# Editing a minibinder against a class II aldolase/adducin domain protein

Target sequence: MRFKKERKSIVKTMRKLNDLKLNKGSSGNISLRISLNEFLITSSGVSADLIQEENIVEMNLDGTFDSLEKPSSEWQIHRNLYRSRFDVNAIVHTHSVNAATLSCLRKHLPAFHYMVAVAGGRDIRCCDYELFGSSRLAEKVESAMLNRWACLVANHGLVSCGESLDFATYLAEEVESLCGQYLQALTIGGVHLLNDNQMDEVIEKFRSYGFNKKAKINEQNTSF

Starting binder: MKRVRIKLSPKMRRLAERFAEEFGLEPDGDGILVEIDADDPEEQAFEFMKAFNKNRGAQGVTPEEFNRDFRRFREEIRRAR

Co-folded model of the target and the binder:
Amino acid sequence: MRFKKERKSIVKTMRKLNDLKLNKGSSGNISLRISLNEFLITSSGVSADLIQEENIVEMNLDGTFDSLEKPSSEWQIHRNLYRSRFDVNAIVHTHSVNAATLSCLRKHLPAFHYMVAVAGGRDIRCCDYELFGSSRLAEKVESAMLNRWACLVANHGLVSCGESLDFATYLAEEVESLCGQYLQALTIGGVHLLNDNQMDEVIEKFRSYGFNKKAKINEQNTSF
Amino acid sequence: MKRVRIKLSPKMRRLAERFAEEFGLEPDGDGILVEIDADDPEEQAFEFMKAFNKNRGAQGVTPEEFNRDFRRFREEIRRAR
């Protein structure tokens, strides 16, 4: 079995997302880059508590795969990002409750909290609705991810990415929490936004810390 | 083995200089000289991609700068083989 370590990390992450309630059943998908033109991705239709290393599919960016297992129906989202973003080595897609709820409002997540900048910009965009599994959806996600590590997908969910699976996973959890906070604030009375200069200072500070490599996930994963 | 000169943005060039000995890179003006692995230039480019990504944040290289310069780097390696 090729890429055994990488396959194990995907399986472990799928189970972690399920334990954190960021995924349900067989929804969601994870991928890892293994070369400039190839990535590993979760198969379609296997639940997080049953997924095994053999349920991970090796795919080429041209859409070919050498497996009896079919890749996730959302494989084009992953492929498009790997093809255009060489700073991306891992991608996580979830239907977590708060992100999905906000995506149904079809609104960007604005600068209501400084941690929005952890996704690489002043906001987290929500791309337009397109049919799941379609190439048009993958194009919309790719556009919404420009200079970002995360985006919302209208009436659907969340996509996060990073230089590592640990960061992409951390970001999925962080964005889910931020979406929940934003929704609660709107219910109570609204928000005060940070201005562009304030957000730019945060973005630069996160960049100087190397935040996308040394986030809280390292404390969760390496303390033992 | 061929050598190719690849122009990089100032921040990316400084990042590449930190890996000069590890990857056999030589500074050359506003760029670097890279010895091409004729057998597997895509794997060579992938190893450079990983090394650059590991450290680009500490050097202040933005995703946009990285993707622009790495896309050029990969294309030059592919042309030179």
């Amino acid at each position: 079995m090729r890429f055994k370590k990488e396959r194990k990390s995907i399986v472990k992450t799928m189970r972690k997302l399920n334990d954190l309630k960021l995924n349900k059943g067989s929804s969601g998908n994870i991928s890892l880059r293994i070369s400039l033109n190839e990535f590993l991705i979760t198969s379609s239709g296997v639940s997080a508590d049953l997924i095994q290393e053999e349920n991970i599919v090796e795919m080429n960016l041209d859409g070919t795969f050498d497996s009896l297992e079919k890749p996730s129906s959302e494989w084009q989202i992953h492929r498009n990002l790997y093809r255009s973003r060489f700073d991306v080595n891992a991608i996580v897609h979830t239907h977590s409750v708060n992100a999905a709820t906000l995506s149904c409002l079809r609104k960007h997540l604005p600068a209501f909290h400084y941690m929005v900048a952890v996704a690489g910009g002043r906001d987290i965009r929500c791309c337009d609705y397109e049919l799941f599994g379609s190439s048009r959806l993958a194009e919309k996600v790719e556009s919404a991810m420009l200079n970002r590590w995360a985006c919302l997908v209208a009436n659907h969910g969340l996509v996060s990415c990073g230089e590592s699976l640990d960061f992409a996973t951390y970001l999925a959890e962080e964005v889910e929490s931020l979406c929940g906070q934003y929704l609660q604030a709107l219910t109570i009375g609204g928000v005060h936004l940070l201005n562009d200069n304030q957000m730019d200072e945060v973005i630069e500070k996160f960049r100087s810390y190397g935040f996308n490599k040394k986030a809280k996930i390292n404390e969760q994963n390496t303390s033992f | 083995m061929k050598r190719v000169r690849i122009k990089l943005s100032p921040k990316m060039r400084r990042l590449a200089e930190r890996f000069a000995e590890e990857f056999g890179l030589e500074p050359d003006g506003d760029g670097i000289l890279v010895e091409i692995d004729a057998d597997d230039p895509e794997e060579q480019a992938f190893e450079f991609m990983k090394a650059f990504n590991k450290n680009r944040g500490a050097q202040g290289v933005t995703p946009e700068e990285f993707n622009r310069d790495f896309r050029r780097f990969r294309e030059e390696i592919r042309r030179a083989r």

The target was a class II aldolase/adducin N-terminal domain-containing protein from unclassified Betaproteobacteria. The 81-residue binder met it through helices 2 and 3, covering target residues R33 to N37 and S84 to D87 and reaching W149 and E163.

All structures and binding changes were predicted by computation, and none was confirmed by measurement. Each design was made from, and compared with, the template: the best design up to that point. Edits always refer to binder residues.

## Design 1: E43D and F70Y

E43, on helix 2, had no lasting target contact, while F70, on helix 3, rested against target L36 and F86. The pair was strongly disfavored by the calculation. Y70 kept both neighbors and D43 gained none, but binder M49 lost target R33, and binder N53 moved its backbone hydrogen bond from target F86 to D87. Neither edit could be blamed individually.

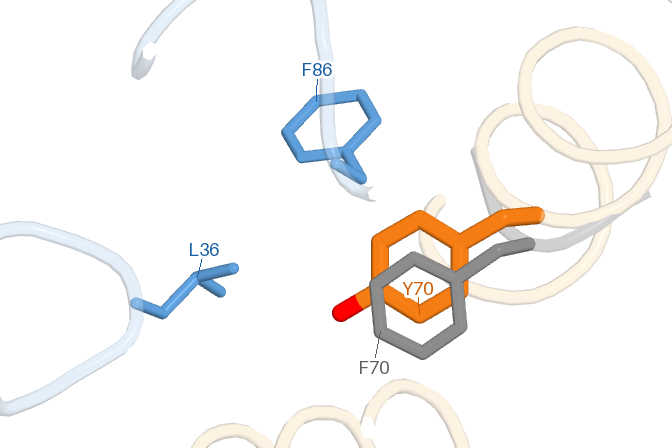
F70Y beside target L36 and F86, with the old side chain gray, the new one orange and target residues blue. Dashes in these pictures mark polar contacts in a single prediction; the text follows the consensus of the predictions, so the two can differ.

## Design 2: R56Q and N67D

R56, on helix 2, formed salt bridges with target D87 and E163 and leaned on W149. N67, on helix 3, hydrogen-bonded to target D87 and the F86 backbone. The design scored far below the template and could not be placed reliably. Removing a positive charge and adding a negative one near D87 probably suited this acidic patch poorly.

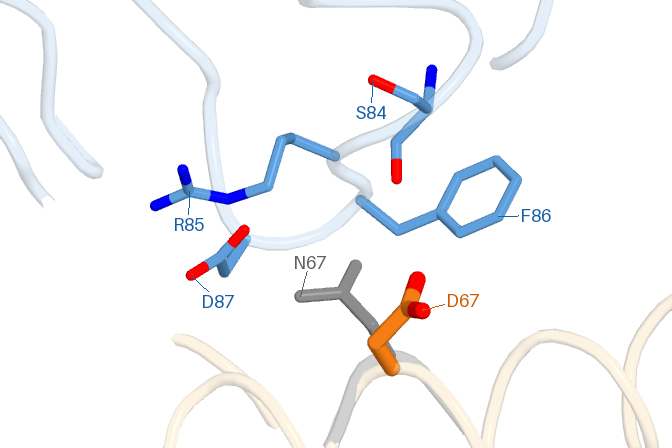
N67D laid onto the template's pose, with target S84, R85, F86 and D87.

## Design 3: F70Y

The ring against target L36 and F86 gained a hydroxyl, with no accompanying edit. The modelled interface deteriorated. Y70 kept both partners, and binder M49 and N53 changed contacts as in design 1. That design's steeper fall suggested a further cost from E43D, which the contacts did not explain.

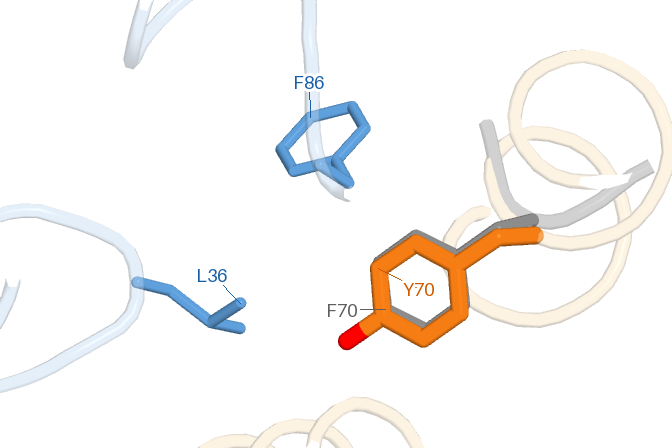
F70Y with target L36 and F86.

## Design 4: M49L and F70Y

M49, on helix 2, lay against target R33 and F86, and F70 against L36 and F86. This combination was a better predicted binder and became the template. L49 touched only F86, Y70 kept both partners, and binder R74 lost its hydrogen bond to target N37. Since F70Y alone had hurt, M49L made the difference in this background, perhaps because compact leucine fitted better with tyrosine around F86.

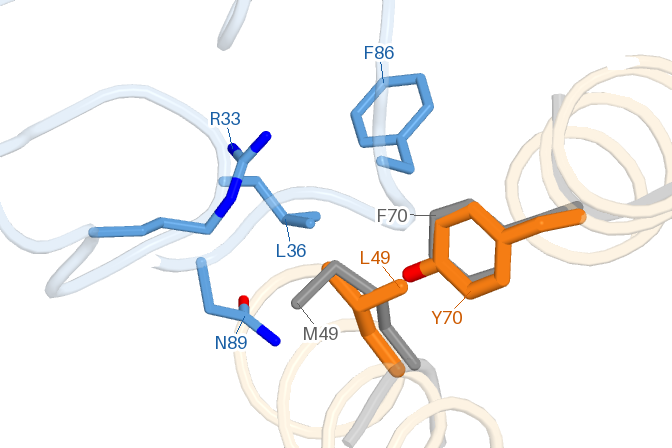
M49L and F70Y with target R33, L36, F86 and N89.

## Design 5: K54F and R71Q

K54, on helix 2, grazed target E163 and K213. R71, on helix 3, hydrogen-bonded to the target S84 backbone and lay against F86. The result was far inferior by the score, with no dependable binding arrangement. Glutamine may have been too short to replace arginine, or phenylalanine ill suited to charged surroundings.

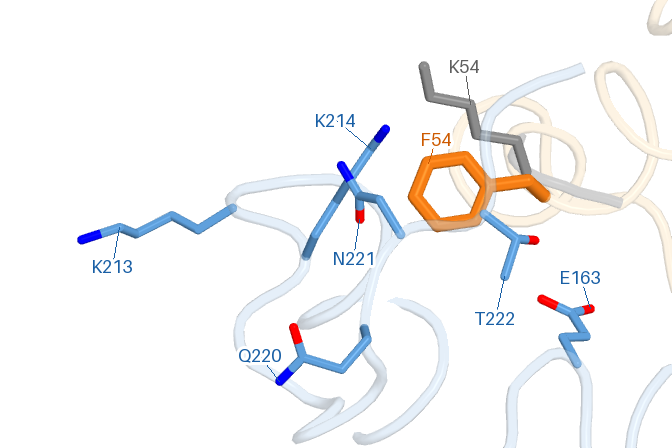
K54F with target residues including E163, K213 and K214.

## Design 6: E42D and N53L

Both positions lay on helix 2. E42 now only brushed target L36 and N37, while N53 hydrogen-bonded to the target F86 backbone and touched D87. The modelled interface deteriorated sharply. D42 retained only a faint contact with L36, and L53 one with target E163. Either the shorter acid or the loss of the amide could have been responsible.

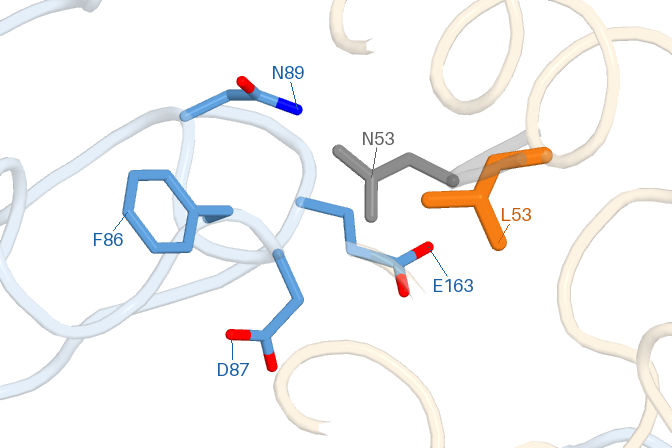
N53L with target F86, D87, N89 and E163.

## Design 7: N53S and N67K

Both asparagines hydrogen-bonded to the target F86 backbone and contacted D87, and N67 also touched R85. The calculation strongly disfavored the replacements and left the binder's position uncertain. Serine's short reach or lysine's length and charge may have disrupted this closely fitted polar network.

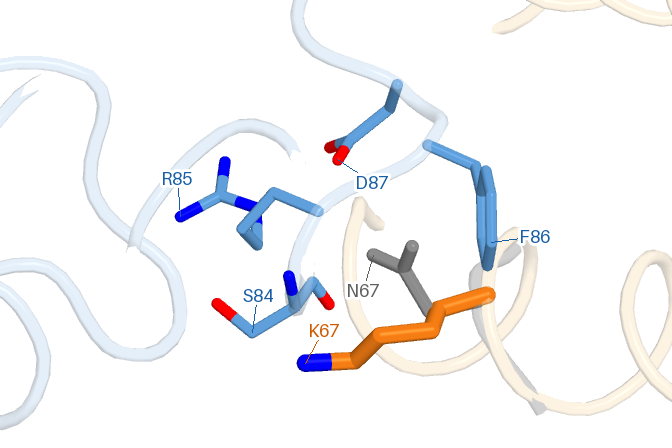
N67K laid onto the template's pose, with target S84 through D87.

## Design 8: G57A and R71E

G57, on helix 2, skimmed target R207 and G210, and R71 held the target S84 backbone and F86. This was a poorer predicted binder. The pose shifted, leaving A57 without a stable partner. E71 touched S84 without the hydrogen bond and sat near target E142, so repulsion between the acids may have contributed.

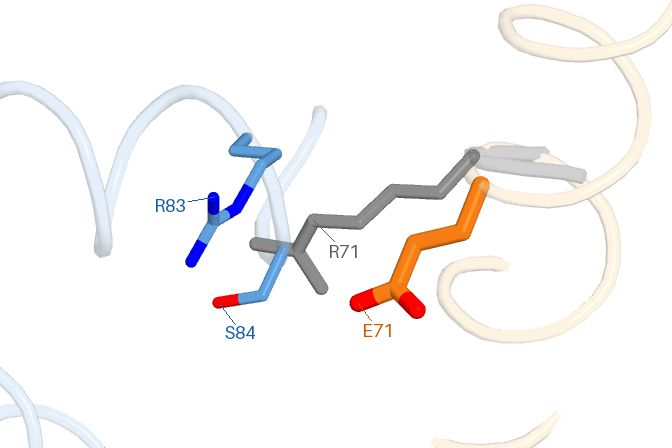
R71E with target R83 and S84, the old binder laid onto the new pose.

## Design 9: R56L and P63G

In this template R56 leaned on target W149, and P63, on helix 3, met target R85 and N147. The design scored well below the template. The binder moved, L56 had no consistent contact, and G63 only grazed target F86. Lost reach at 56 and added flexibility at 63 were both plausible causes.

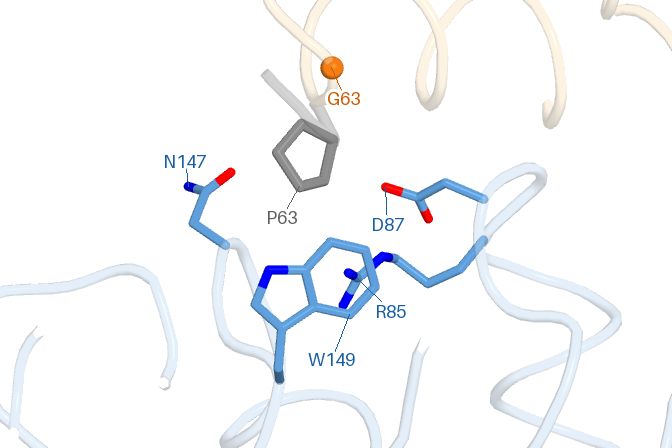
P63G with target R85, D87, N147 and W149.

## Design 10: P63F

The proline against target R85 and N147 became phenylalanine. Predicted binding fell steeply. F63 reached target D87 and W149 instead, the pose shifted, and hydrogen bonds from binder N53 to the target F86 backbone and from the binder E64 backbone to target N147 disappeared. Proline's small, rigid ring probably helped seat this end of the helix.

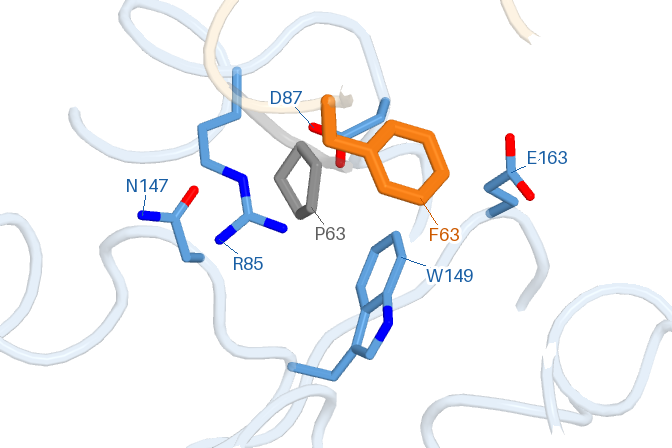
P63F with target R85, D87, N147, W149 and E163.

## Design 11: A58R

A58, on helix 2, lightly touched target R207 and S208. The design scored about level with the template and was not kept. R58 merely brushed R207, suggesting that this edge position had room for a long side chain but offered it little.

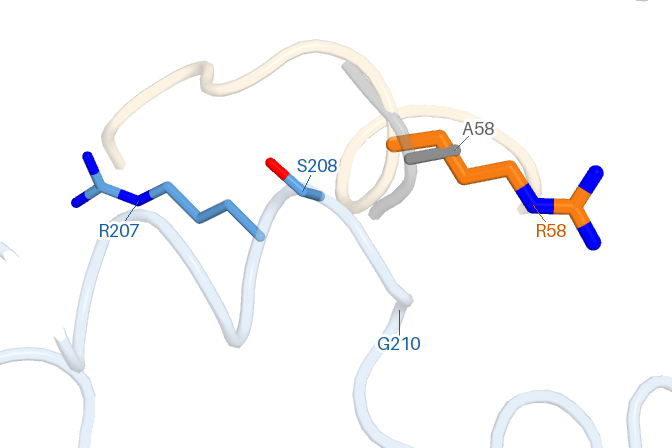
A58R with target R207, S208 and G210.

## Design 12: N53L

The asparagine that bonded to the target F86 backbone and touched D87 became leucine, this time alone. The edit was favored by the calculation and joined the template. L53 lay against D87, binder R74 regained its hydrogen bond to target N37, and binder F66 lost target F86. Nonpolar contact and adjustments nearby apparently outweighed the missing backbone bond. Design 6 differed only by E42D, which implicated the shorter acid in that loss.

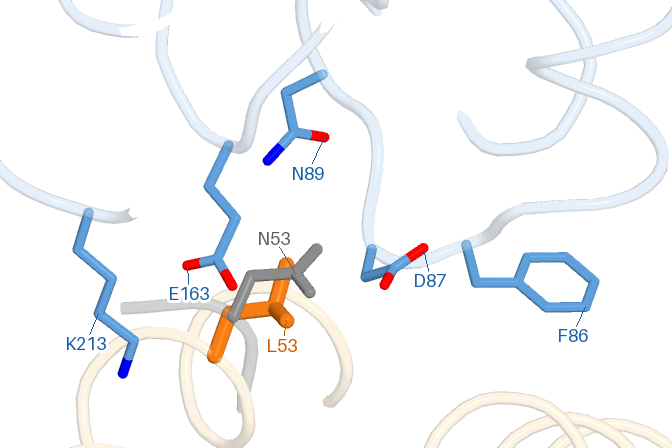
N53L with target F86, D87, N89, E163 and K213.

## Design 13: I6V and R68A

Neither I6, on strand 1, nor R68, on helix 3, had a persistent target contact. The design was markedly inferior by the score. The replacements made no lasting contacts either, leaving the loss unexplained, although an effect on the binder's own fold was possible.

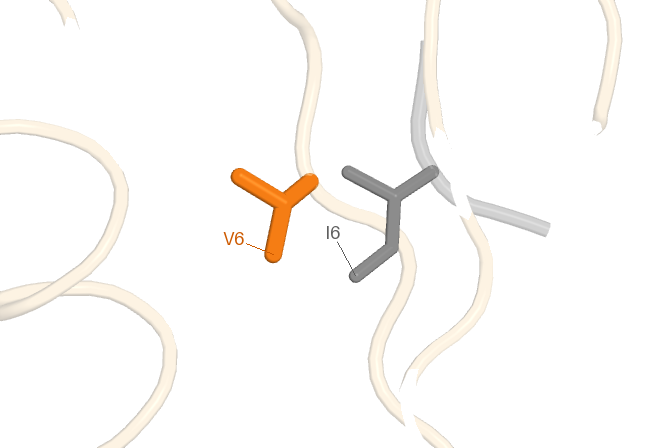
I6V, with no target residue close enough to draw.

## Design 14: A38L and P63L

A38, in a loop, had no regular target partner, while P63 now skimmed target R85, D87, N147 and W149. The pair gave a much poorer predicted binder with no trustworthy placement. This again suggested a preference for proline at 63, though A38L may have shared the blame.

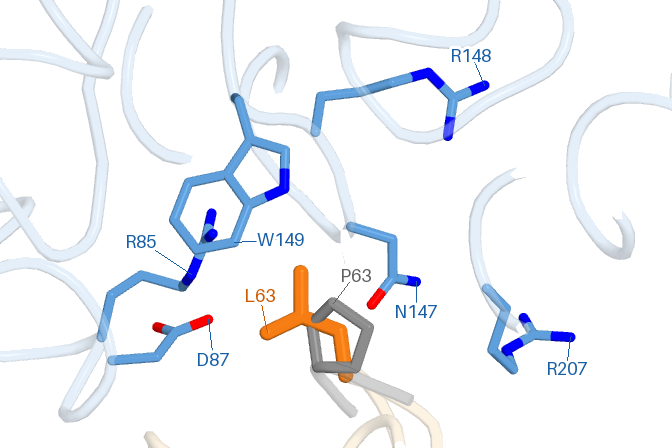
P63L with target residues including R85, D87, N147 and W149.

## Design 15: I32A and R78A

I32, on strand 3, and R78, on helix 3, both lacked sustained target contacts. The design scored far below the template, and its docking was uncertain. Interface contacts gave no explanation, but trimming isoleucine may have loosened the binder's core.

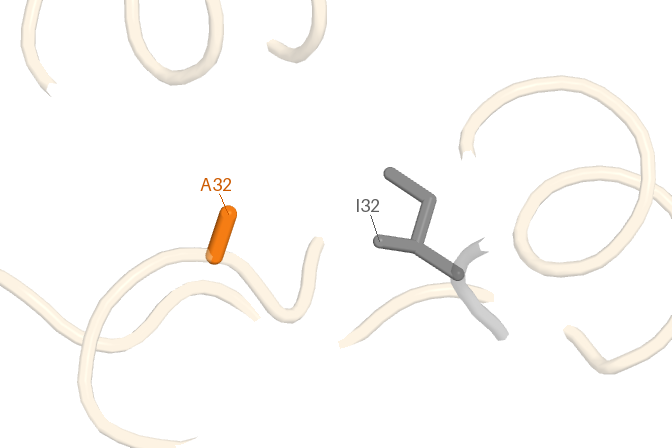
I32A laid onto the template's pose, with no target residue close enough to draw.

## Design 16: E42R and F46Y

On helix 2, E42 hydrogen-bonded to target N37, and F46 lay along target R33, I34, S35 and L36. The calculation heavily disfavored the pair and found no convincing binding mode. The charge reversal may have broken the N37 contact, or the added hydroxyl may have crowded the ring's seat.

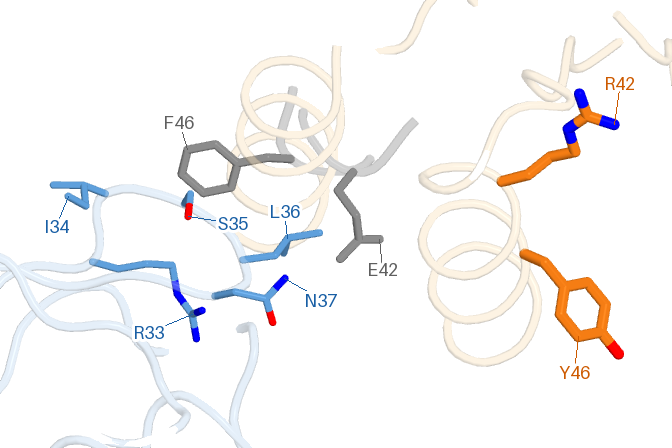
F46Y and E42R laid onto the template's pose, with target R33 through N37.

## The final design and what the target favors

Design 12, carrying M49L, N53L and F70Y, was the best overall. It was a better predicted binder than the start, with a confidently modelled interface.

Final binder: MKRVRIKLSPKMRRLAERFAEEFGLEPDGDGILVEIDADDPEEQAFEFLKAFLKNRGAQGVTPEEFNRDYRRFREEIRRAR

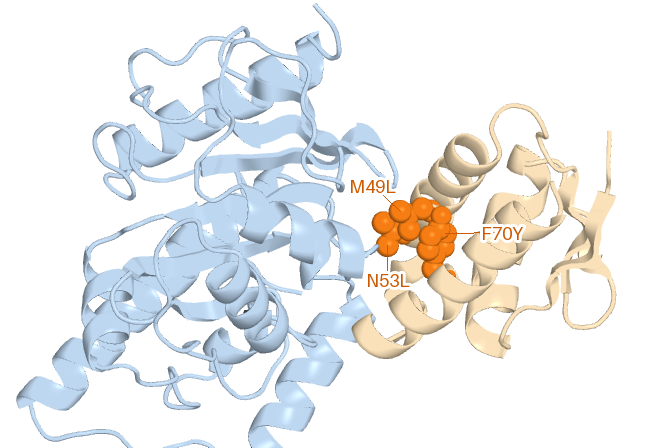
The final complex, with the target pale blue, the binder pale orange and side chains differing from the start as orange spheres.

The predictions favored nonpolar and aromatic binder side chains over the target's two central segments: F46 along R33 to L36, L49 on F86, Y70 on L36 and F86, and L53 and F66 against D87. Tyrosine at 70 was favored only in the company of L49.

Polar binder residues surrounded these contacts. E42 and R74 bonded to target N37, R56 to E163, E64 to N147, N67 to D87 and the F86 backbone, and R71 to the S84 backbone. The predictions supported keeping their length and chemistry, though the positions tested were changed only in paired edits.

The clearest changes to avoid were aspartate at 42 and phenylalanine in place of P63. Paired edits also argued against acids at 67 and 71, and against assuming that residues away from the interface could be trimmed freely.